# A helical minibinder against ribosomal protein uL14m

The target is uL14m, a protein of the large mitochondrial ribosomal subunit, from the fungal group Dikarya. The site is mostly strand surface, a patch of aliphatic side chains with polar neighbours, adjoining an arginine-bearing loop.

Target sequence: MINLKTMLYVADNSGAQMAECINILKSGKYARIGDEIVVVIQKIRSSSMSTGSLNANRIRRGDIKHALVIRTKKETRRKDGRSIRFDDNACILINKKEPIGTRILGVVSAELKYKGWSKILSLAQKVV

Starting binder, 64 residues: DELTLEEFRKMTRVMLETLLRVFSEMVKEYEEEDEKNIEDDYYIRERADAIRTRDMLKEVLAEQ

Modelled complex:
């Protein structure tokens, strides 16, 4: 589960590496896989910190973005009674429900399909 | 998208307090690295932006 101040790995190629949850856009105490959150970018990837950047749309530390939770350390219960959990808390950056990056790093949970994030699943290398 | 005072005023107090902490930490980290990065234009610009943002957050929180 993801709550305020939770640090998440940014698992896309947007340029961000780590983000911190500052708001949960659904009602309730915390966000689960497939929930939209608001984050502040805490760390950017070394390649994004390269000098002489001409890309005005580059992700910067301190940017506030919407994000989609794609993995959680806390178990997610599935309808068949089984549970899944991951080794990290991860998100991808989105804008108006569209991914900012073009690729998702690592695996994503099939729960994204059921929550209507089919476009995001198309960017994933592996769905579990 | 650059954040403005108007955008911060729409945020909840919890969000504003969290952002103030984050940007205050960023400014402190930049100040500790200034001598190392004094000639880097990207660093100089990011440091100035962080200071400006922190000060805007302080202003908005003081209005509440």
């Amino acid at each position: 589960m993801i709550n305020l101040k939770t640090m998440l790995y940014v698992a896309d190629n947007s340029g961000a590496q780590m983000a911190e949850c500052i708001n949960i856009l659904k009602s309730g105490k915390y966000a689960r896989i497939g929930d939209e959150i608001v984050v502040v970018i805490q760390k950017i990837r070394s390649s994004s910190m390269s000098t002489g950047s001409l890309n005005a749309n580059r992700i910067r530390r301190g940017d506030i973005k919407h994000a989609l939770v794609i993995r959680t350390k806390k178990e997610t219960r599935r309808k068949d009674g089984r549970s899944i959990r991951f080794d990290d808390n991860a998100c991808i950056l989105i804008n108006k429900k569209e991914p900012i990056g073009t690729r998702i790093l690592g695996v994503v949970s099939a729960e994204l399909k059921y929550k209507g994030w089919s476009k995001i699943l198309s960017l994933a290398q592996k769905v579990v | 998208d650059e954040l403005t005072l108007e955008e911060f005023r729409k945020m909840t107090r919890v969000m504003l307090e969290t952002l103030l902490r984050v940007f205050s930490e960023m400014v402190k980290e930049y100040e500790e690295e200034d001598e190392k990065n004094i000639e880097d234009d990207y660093y100089i610009r990011e440091r100035a932006d962080a200071i400006r943002t922190r000060d805007m957050l302080k202003e908005v929180l003081a209005e509440q």

All structures here are computed, and every effect on binding is predicted from those modelled interfaces rather than measured.

At the start, binder helix 2 lays M15, T18, L19 and V22 across the patch formed by target I22, V40 and I64, while binder F23 and M26 cover target G62. Salt bridges join binder R21 to target E20, binder E29 to target R61, and binder E46 and D49, on helix 3, to target R60. Each mutant is made from the incumbent, the best design so far, and all substitutions are in the binder.

## Helix 2 and the target strands

For the V22I, E25R, M26F mutant, the interface is predicted to bind better. All three substitutions lie on helix 2. The isoleucine keeps the valine's contact with target V40 and also reaches target E20. Where the glutamate had no steady partner, the arginine forms a salt bridge with target E20 and a hydrogen bond to target Q42. The phenylalanine covers target R61 and G62, as the methionine did, and adds target Q42. On helix 3, binder Y42 picks up target M49. Fuller packing and a better charge match probably both help, though their shares cannot be separated. This mutant becomes the incumbent.

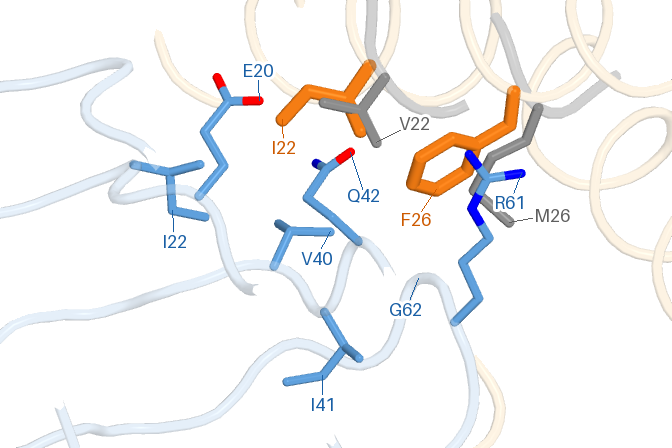
M26F and V22I beside target E20, V40, Q42, R61 and G62, with old side chains in gray, new ones in orange and target residues in blue. In every panel, a dashed line is a polar contact in that particular model; only those that persist from model to model count as bonds in the text.

With D1F, R25E and F26L, predicted affinity is far lower than the incumbent's. The N-terminal phenylalanine finds target V38, I64 and H66, where the aspartate had no lasting contact. But binder position 25 loses both polar links and puts an acid back near target E20, and the leucine only grazes target R61 and G62. The new terminal packing apparently cannot repay the losses on helix 2.

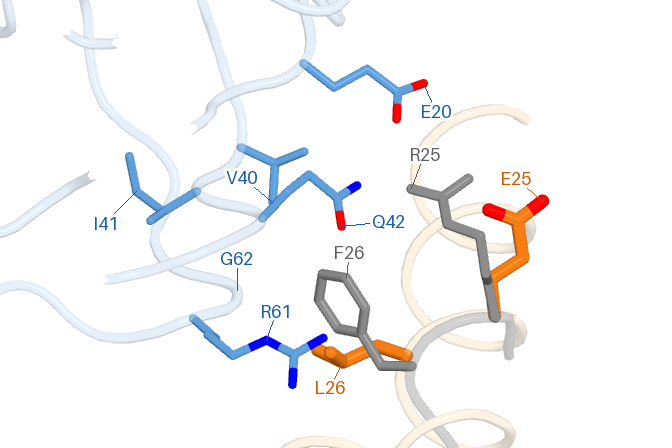
F26L and R25E with target E20, Q42, R61 and G62.

## Helix 3 and its neighbours on helix 2

There is reason to expect that R25I, Y42W and R45E together make binding much weaker. Isoleucine cannot replace the arginine's bonds to target E20 and Q42, and the tryptophan fails to keep the tyrosine's contact with target M49. The glutamate removes a positive charge from beside target R58 and R60 and hydrogen-bonds to target S53, which looks helpful but seems to be outweighed.

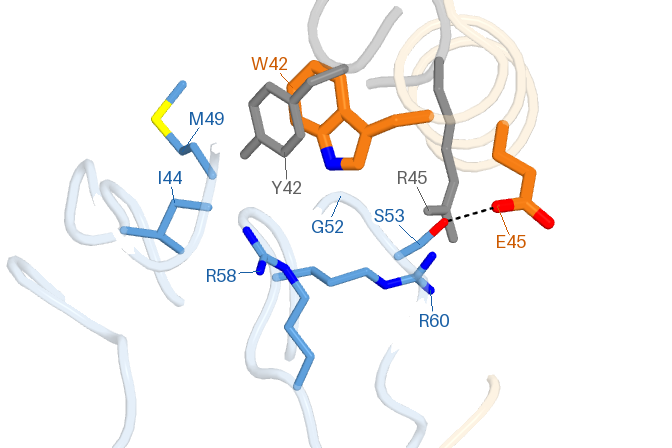
Y42W and R45E with target M49, S53, R58 and R60.

Next come I22L and Y42W, and computed affinity worsens sharply. In the incumbent, binder I22 rests on target E20 and V40, and binder Y42 on target M49. The mutant cannot be placed reliably, so there are no new contacts to read. Both substitutions keep nonpolar bulk, which suggests that shape matters at one position or both.

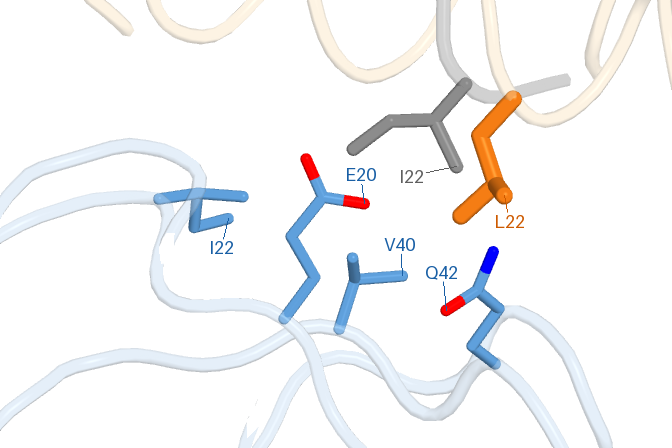
Binder I22L among target E20, I22, V40 and Q42.

The Y42E, R45E mutant is modelled to bind worse. Binder position 42 trades packing on target M49 for a salt bridge with target R58. Position 45 sheds its like-charge approach to the target arginines but finds no partner, and binder E46 loses its bridge to target R60. Adding acids opposite a basic stretch appears here to displace existing contacts, and the incumbent stays.

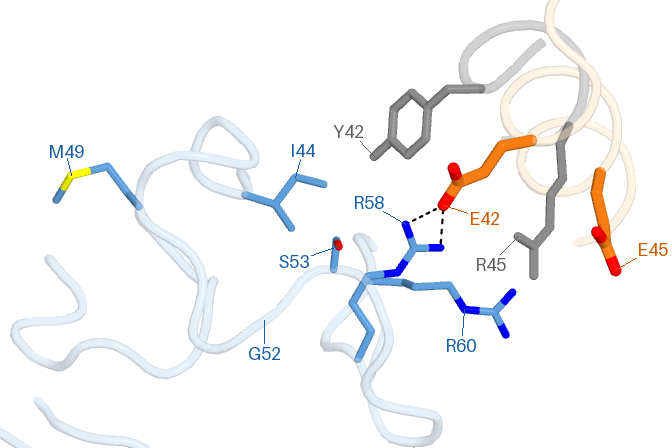
Y42E and R45E with target I44, M49, R58 and R60.

## Around the target's arginine loop

With L3Y and Y30D, predicted affinity is higher than the incumbent's. In the binder's N-terminal loop, the leucine only brushed target G62 and I64, whereas the tyrosine hydrogen-bonds to the backbone of target G62. On helix 2, the aspartate turns a glancing contact with target R61 into a salt bridge, as binder E29 gives up its own. Binder E46 also gains a backbone hydrogen bond with target R61, and binder Y43 settles on target M49. Replacing two marginal contacts with specific polar ones plausibly explains the gain. Both substitutions are carried forward in the new incumbent.

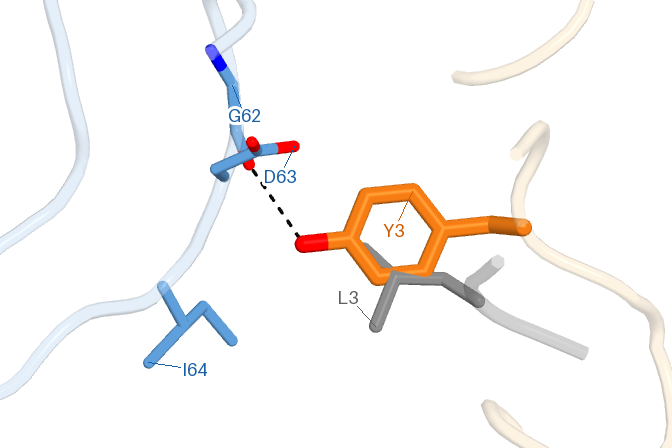
L3Y beside target G62, D63 and I64.

We should expect M11F, Y42E and R45E to weaken binding greatly. The phenylalanine, in a binder loop, packs against target I64, which the methionine hardly reached. Binder position 42, however, leaves target I44 and M49 to pair with target R58, and position 45 loses its faint contact with target T51. Binder Y43 lets go of target M49, and binder E46 loses its bridge to target R60, so a loosened helix 3 is a likely cause.

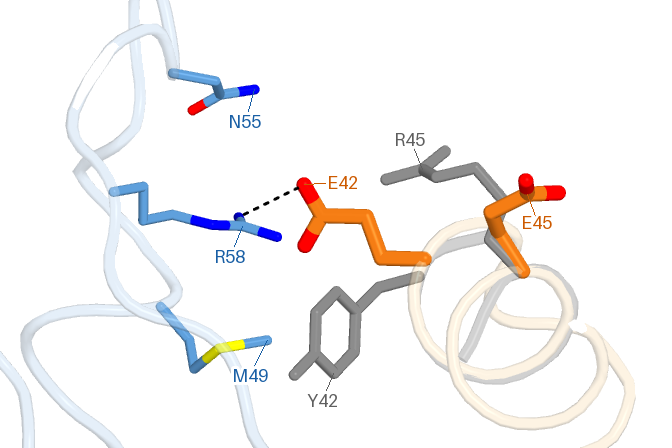
Y42E and R45E with target M49, N55 and R58, the old binder laid onto the new pose.

For D1R, D40S and E46L, computed affinity worsens. The arginine makes a backbone hydrogen bond with target R60, which the aspartate only skimmed, and binder loop position 40 has no steady contact either way. The leucine lies against target R61 but gives up the glutamate's hydrogen bond there and its salt bridge to target R60. Those losses, along with the contact between binder Y43 and target M49, probably account for the decline.

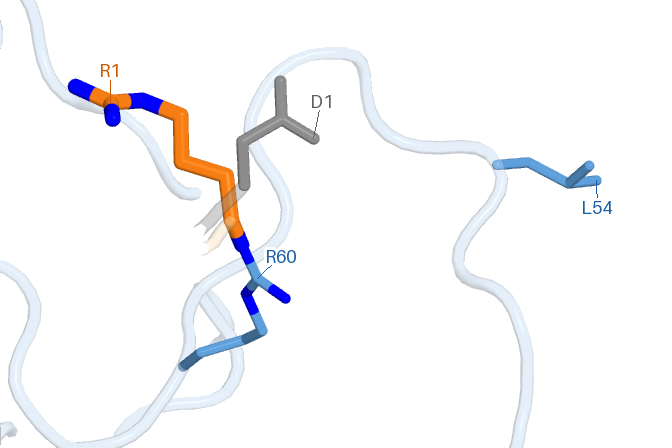
D1R near target L54 and R60.

## The middle of helix 2

The T18I, F23Q, R25Y mutant is predicted to bind far worse, and it has no dependable modelled position. In the incumbent, binder T18 touches target I22, binder F23 covers target G62, and binder R25 bonds to target E20 and Q42. A glycine leaves backbone exposed for a ring to lie on, so glutamine may be a poor replacement, and tyrosine cannot supply the arginine's charge. Any of the three substitutions could contribute.

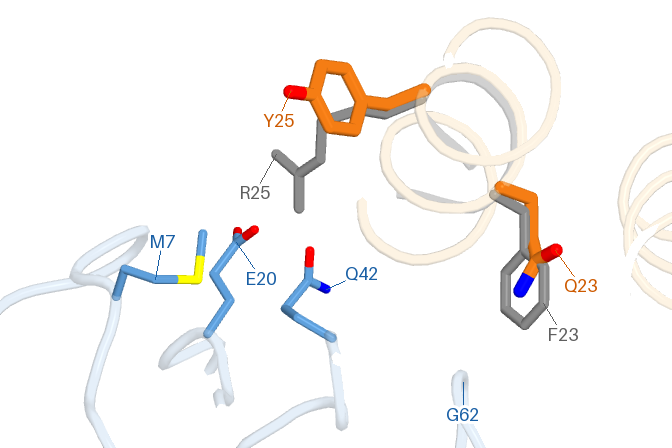
R25Y and F23Q with target M7, E20, Q42 and G62, the mutant laid onto the earlier design's pose.

With I22H and R45H, predicted affinity is much lower than the incumbent's, and the binding geometry is uncertain. Binder I22 was packed against target E20 and V40, while binder R45 made only passing contact with target T51. A flat, polar imidazole in an aliphatic seat makes position 22 the likelier culprit, though the pair does not isolate it.

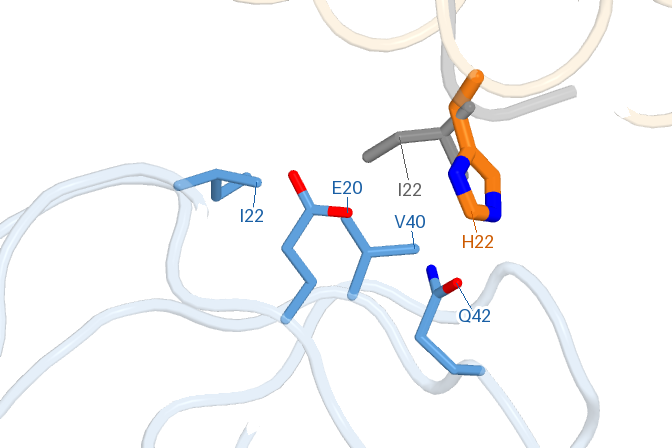
Binder I22H with target E20, I22, V40 and Q42, the mutant laid onto the earlier design's pose.

## The N-terminal segment and the flank of helix 3

There are grounds to expect weaker binding from D1R with M11F. The arginine remains as peripheral as the aspartate, just grazing target R60 and D63, while the phenylalanine firms up a marginal contact with target I64. Binder Y3 now also leans on target I64 and loses its hydrogen bond to target G62, and binder Y43 leaves target M49. The extra packing may be worth less than the contacts it replaces.

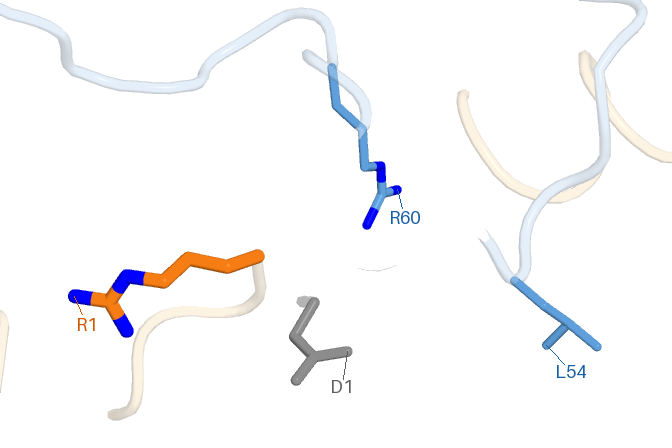
D1R alongside target L54 and R60.

Then come Y42E, R45E and E46L, and computed affinity worsens greatly. Neither new glutamate finds a steady partner, so the tyrosine's packing on target I44 and M49 goes unreplaced, as does the arginine's light touch on target T51. The leucine again rests on target R61 without the polar bonds of binder E46. Helix 3 seems to lose nonpolar and charged anchors at once.

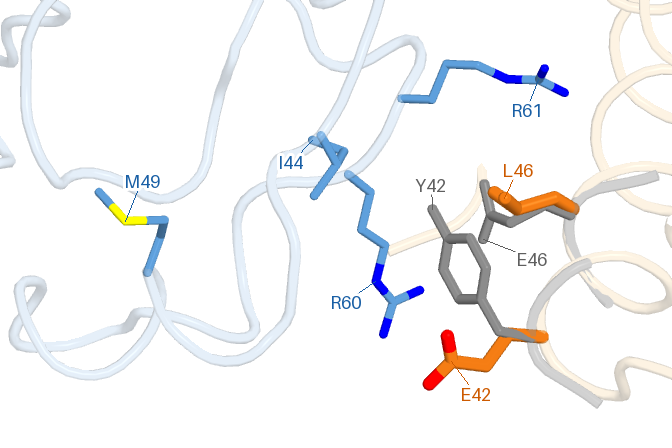
Y42E and E46L with target I44, M49, R60 and R61.

For the D30V, E46A mutant, the interface is predicted to be far weaker. The substitutions remove the carboxylates that paired with target R61 and R60, respectively. No trustworthy complex emerges, but the result fits a need for acidic partners at this loop.

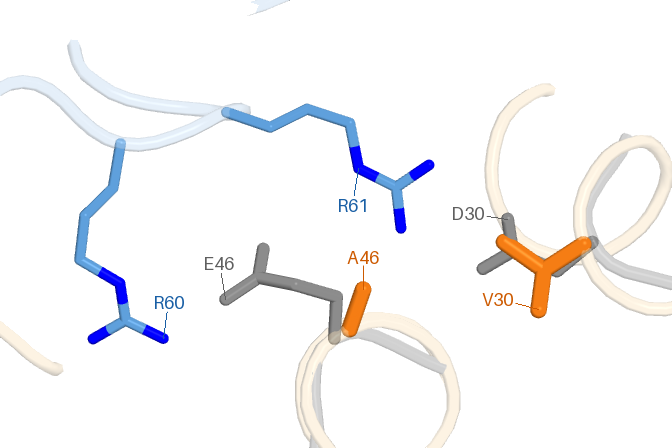
E46A and D30V with target R60 and R61, the mutant laid onto the earlier design's pose.

M11F with R45E gives a far lower predicted affinity than the incumbent. The phenylalanine again improves contact with target I64, and binder Y3 moves its hydrogen bond from the backbone of target G62 to that of target I64. Binder position 45, formerly just touching target T51, now bridges to target R60, while binder E46 loses its bonds to target R60 and R61. The new acid may simply compete with its neighbour, though the rearrangement around target I64 could also cost something.

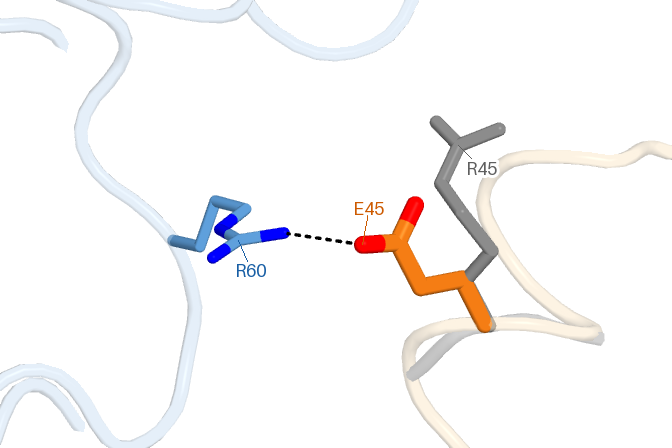
R45E with target R60, the old binder laid onto the new pose.

## The aliphatic patch and its rim

M15H and L19V can be expected to make binding much weaker. On helix 2 of the incumbent, the methionine lies on target I22 and the leucine on target I64. The mutant's placement is too uncertain to interpret, but histidine is more polar and valine shorter, so poorer coverage of the patch is a reasonable guess.

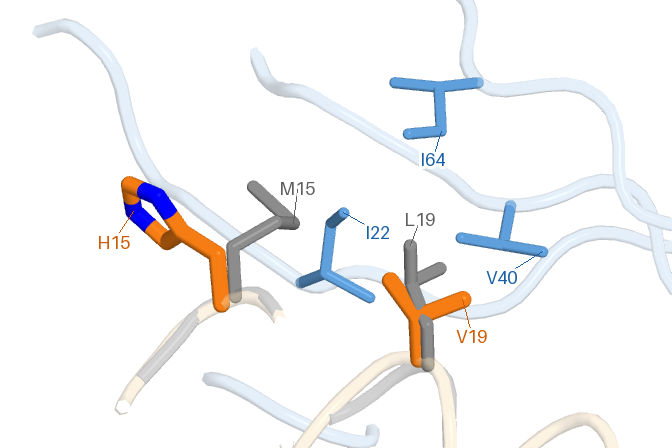
M15H and L19V with target I22, V40 and I64, the mutant laid onto the earlier design's pose.

With L19Q and F26S, computed affinity drops steeply, again without a credible bound geometry. An amide replaces the leucine that met target I64, and a small hydroxyl side chain replaces the ring spanning target Q42, R61 and G62. Both presumably reduce the nonpolar surface that helix 2 can bury.

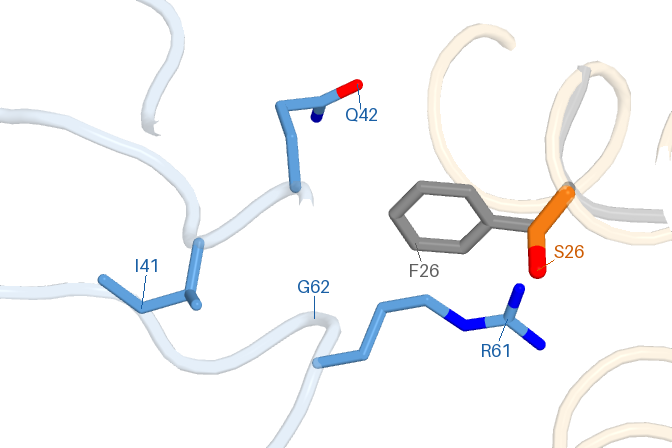
F26S with target I41, Q42, R61 and G62, the mutant laid onto the earlier design's pose.

The R21E, F26Y mutant is modelled to bind far worse. Binder R21 paired with target E20 despite lying against the like-charged target K5, and the glutamate pairs with that lysine instead. The tyrosine keeps the ring's contacts with target Q42 and R61 and hydrogen-bonds to the backbone of target I41, but leaves target G62. Binder Y3 and R25 lose their hydrogen bonds to target G62 and Q42, respectively. The new bonds look reasonable and do not explain so large a fall, which may reflect the scattered losses.

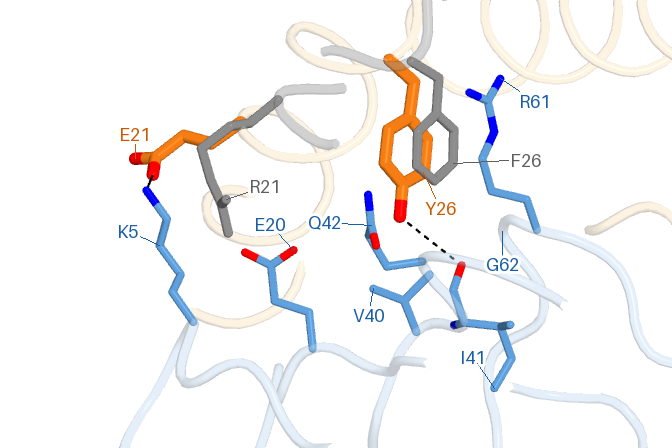
F26Y and R21E with target K5, E20, I41, Q42, R61 and G62.

## The whole interface

The best design overall carries L3Y, V22I, E25R, M26F and Y30D. Its interface is modelled with confidence, and it is predicted to bind far better than the starting binder.

Final sequence: DEYTLEEFRKMTRVMLETLLRIFSRFVKEDEEEDEKNIEDDYYIRERADAIRTRDMLKEVLAEQ

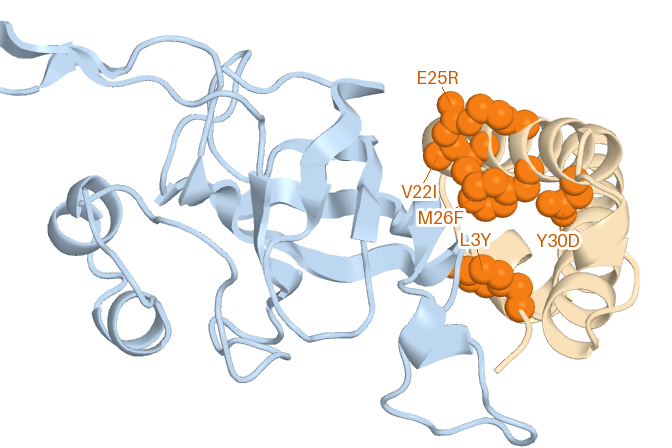
The final complex, with the target in pale blue, the binder in pale orange and side chains that differ from the start as orange spheres.

The predictions favor a helix 2 with a well-filled, largely nonpolar face: binder M15 and T18 on target I22, binder L19 on target I64, isoleucine at binder position 22 on target V40, and phenylalanines at binder positions 23 and 26 over target G62. Around that face they favor matched charges, with binder R21 and R25 at target E20, binder D30 at target R61 and binder E46 at target R60. Tyrosines complete the edges, binder Y3 bonding to the backbone of target G62, and binder Y42 and Y43 resting on target M49.

Since the substitutions always come in groups, these preferences for single positions are inferences. The predictions disfavor smaller or more polar residues on the helix 2 face, removal of the matched charges, and tryptophan or glutamate at binder position 42. They also disfavor mutants with an extra acid at binder position 45 or phenylalanine at position 11, where a new contact tends to arrive together with the loss of established ones.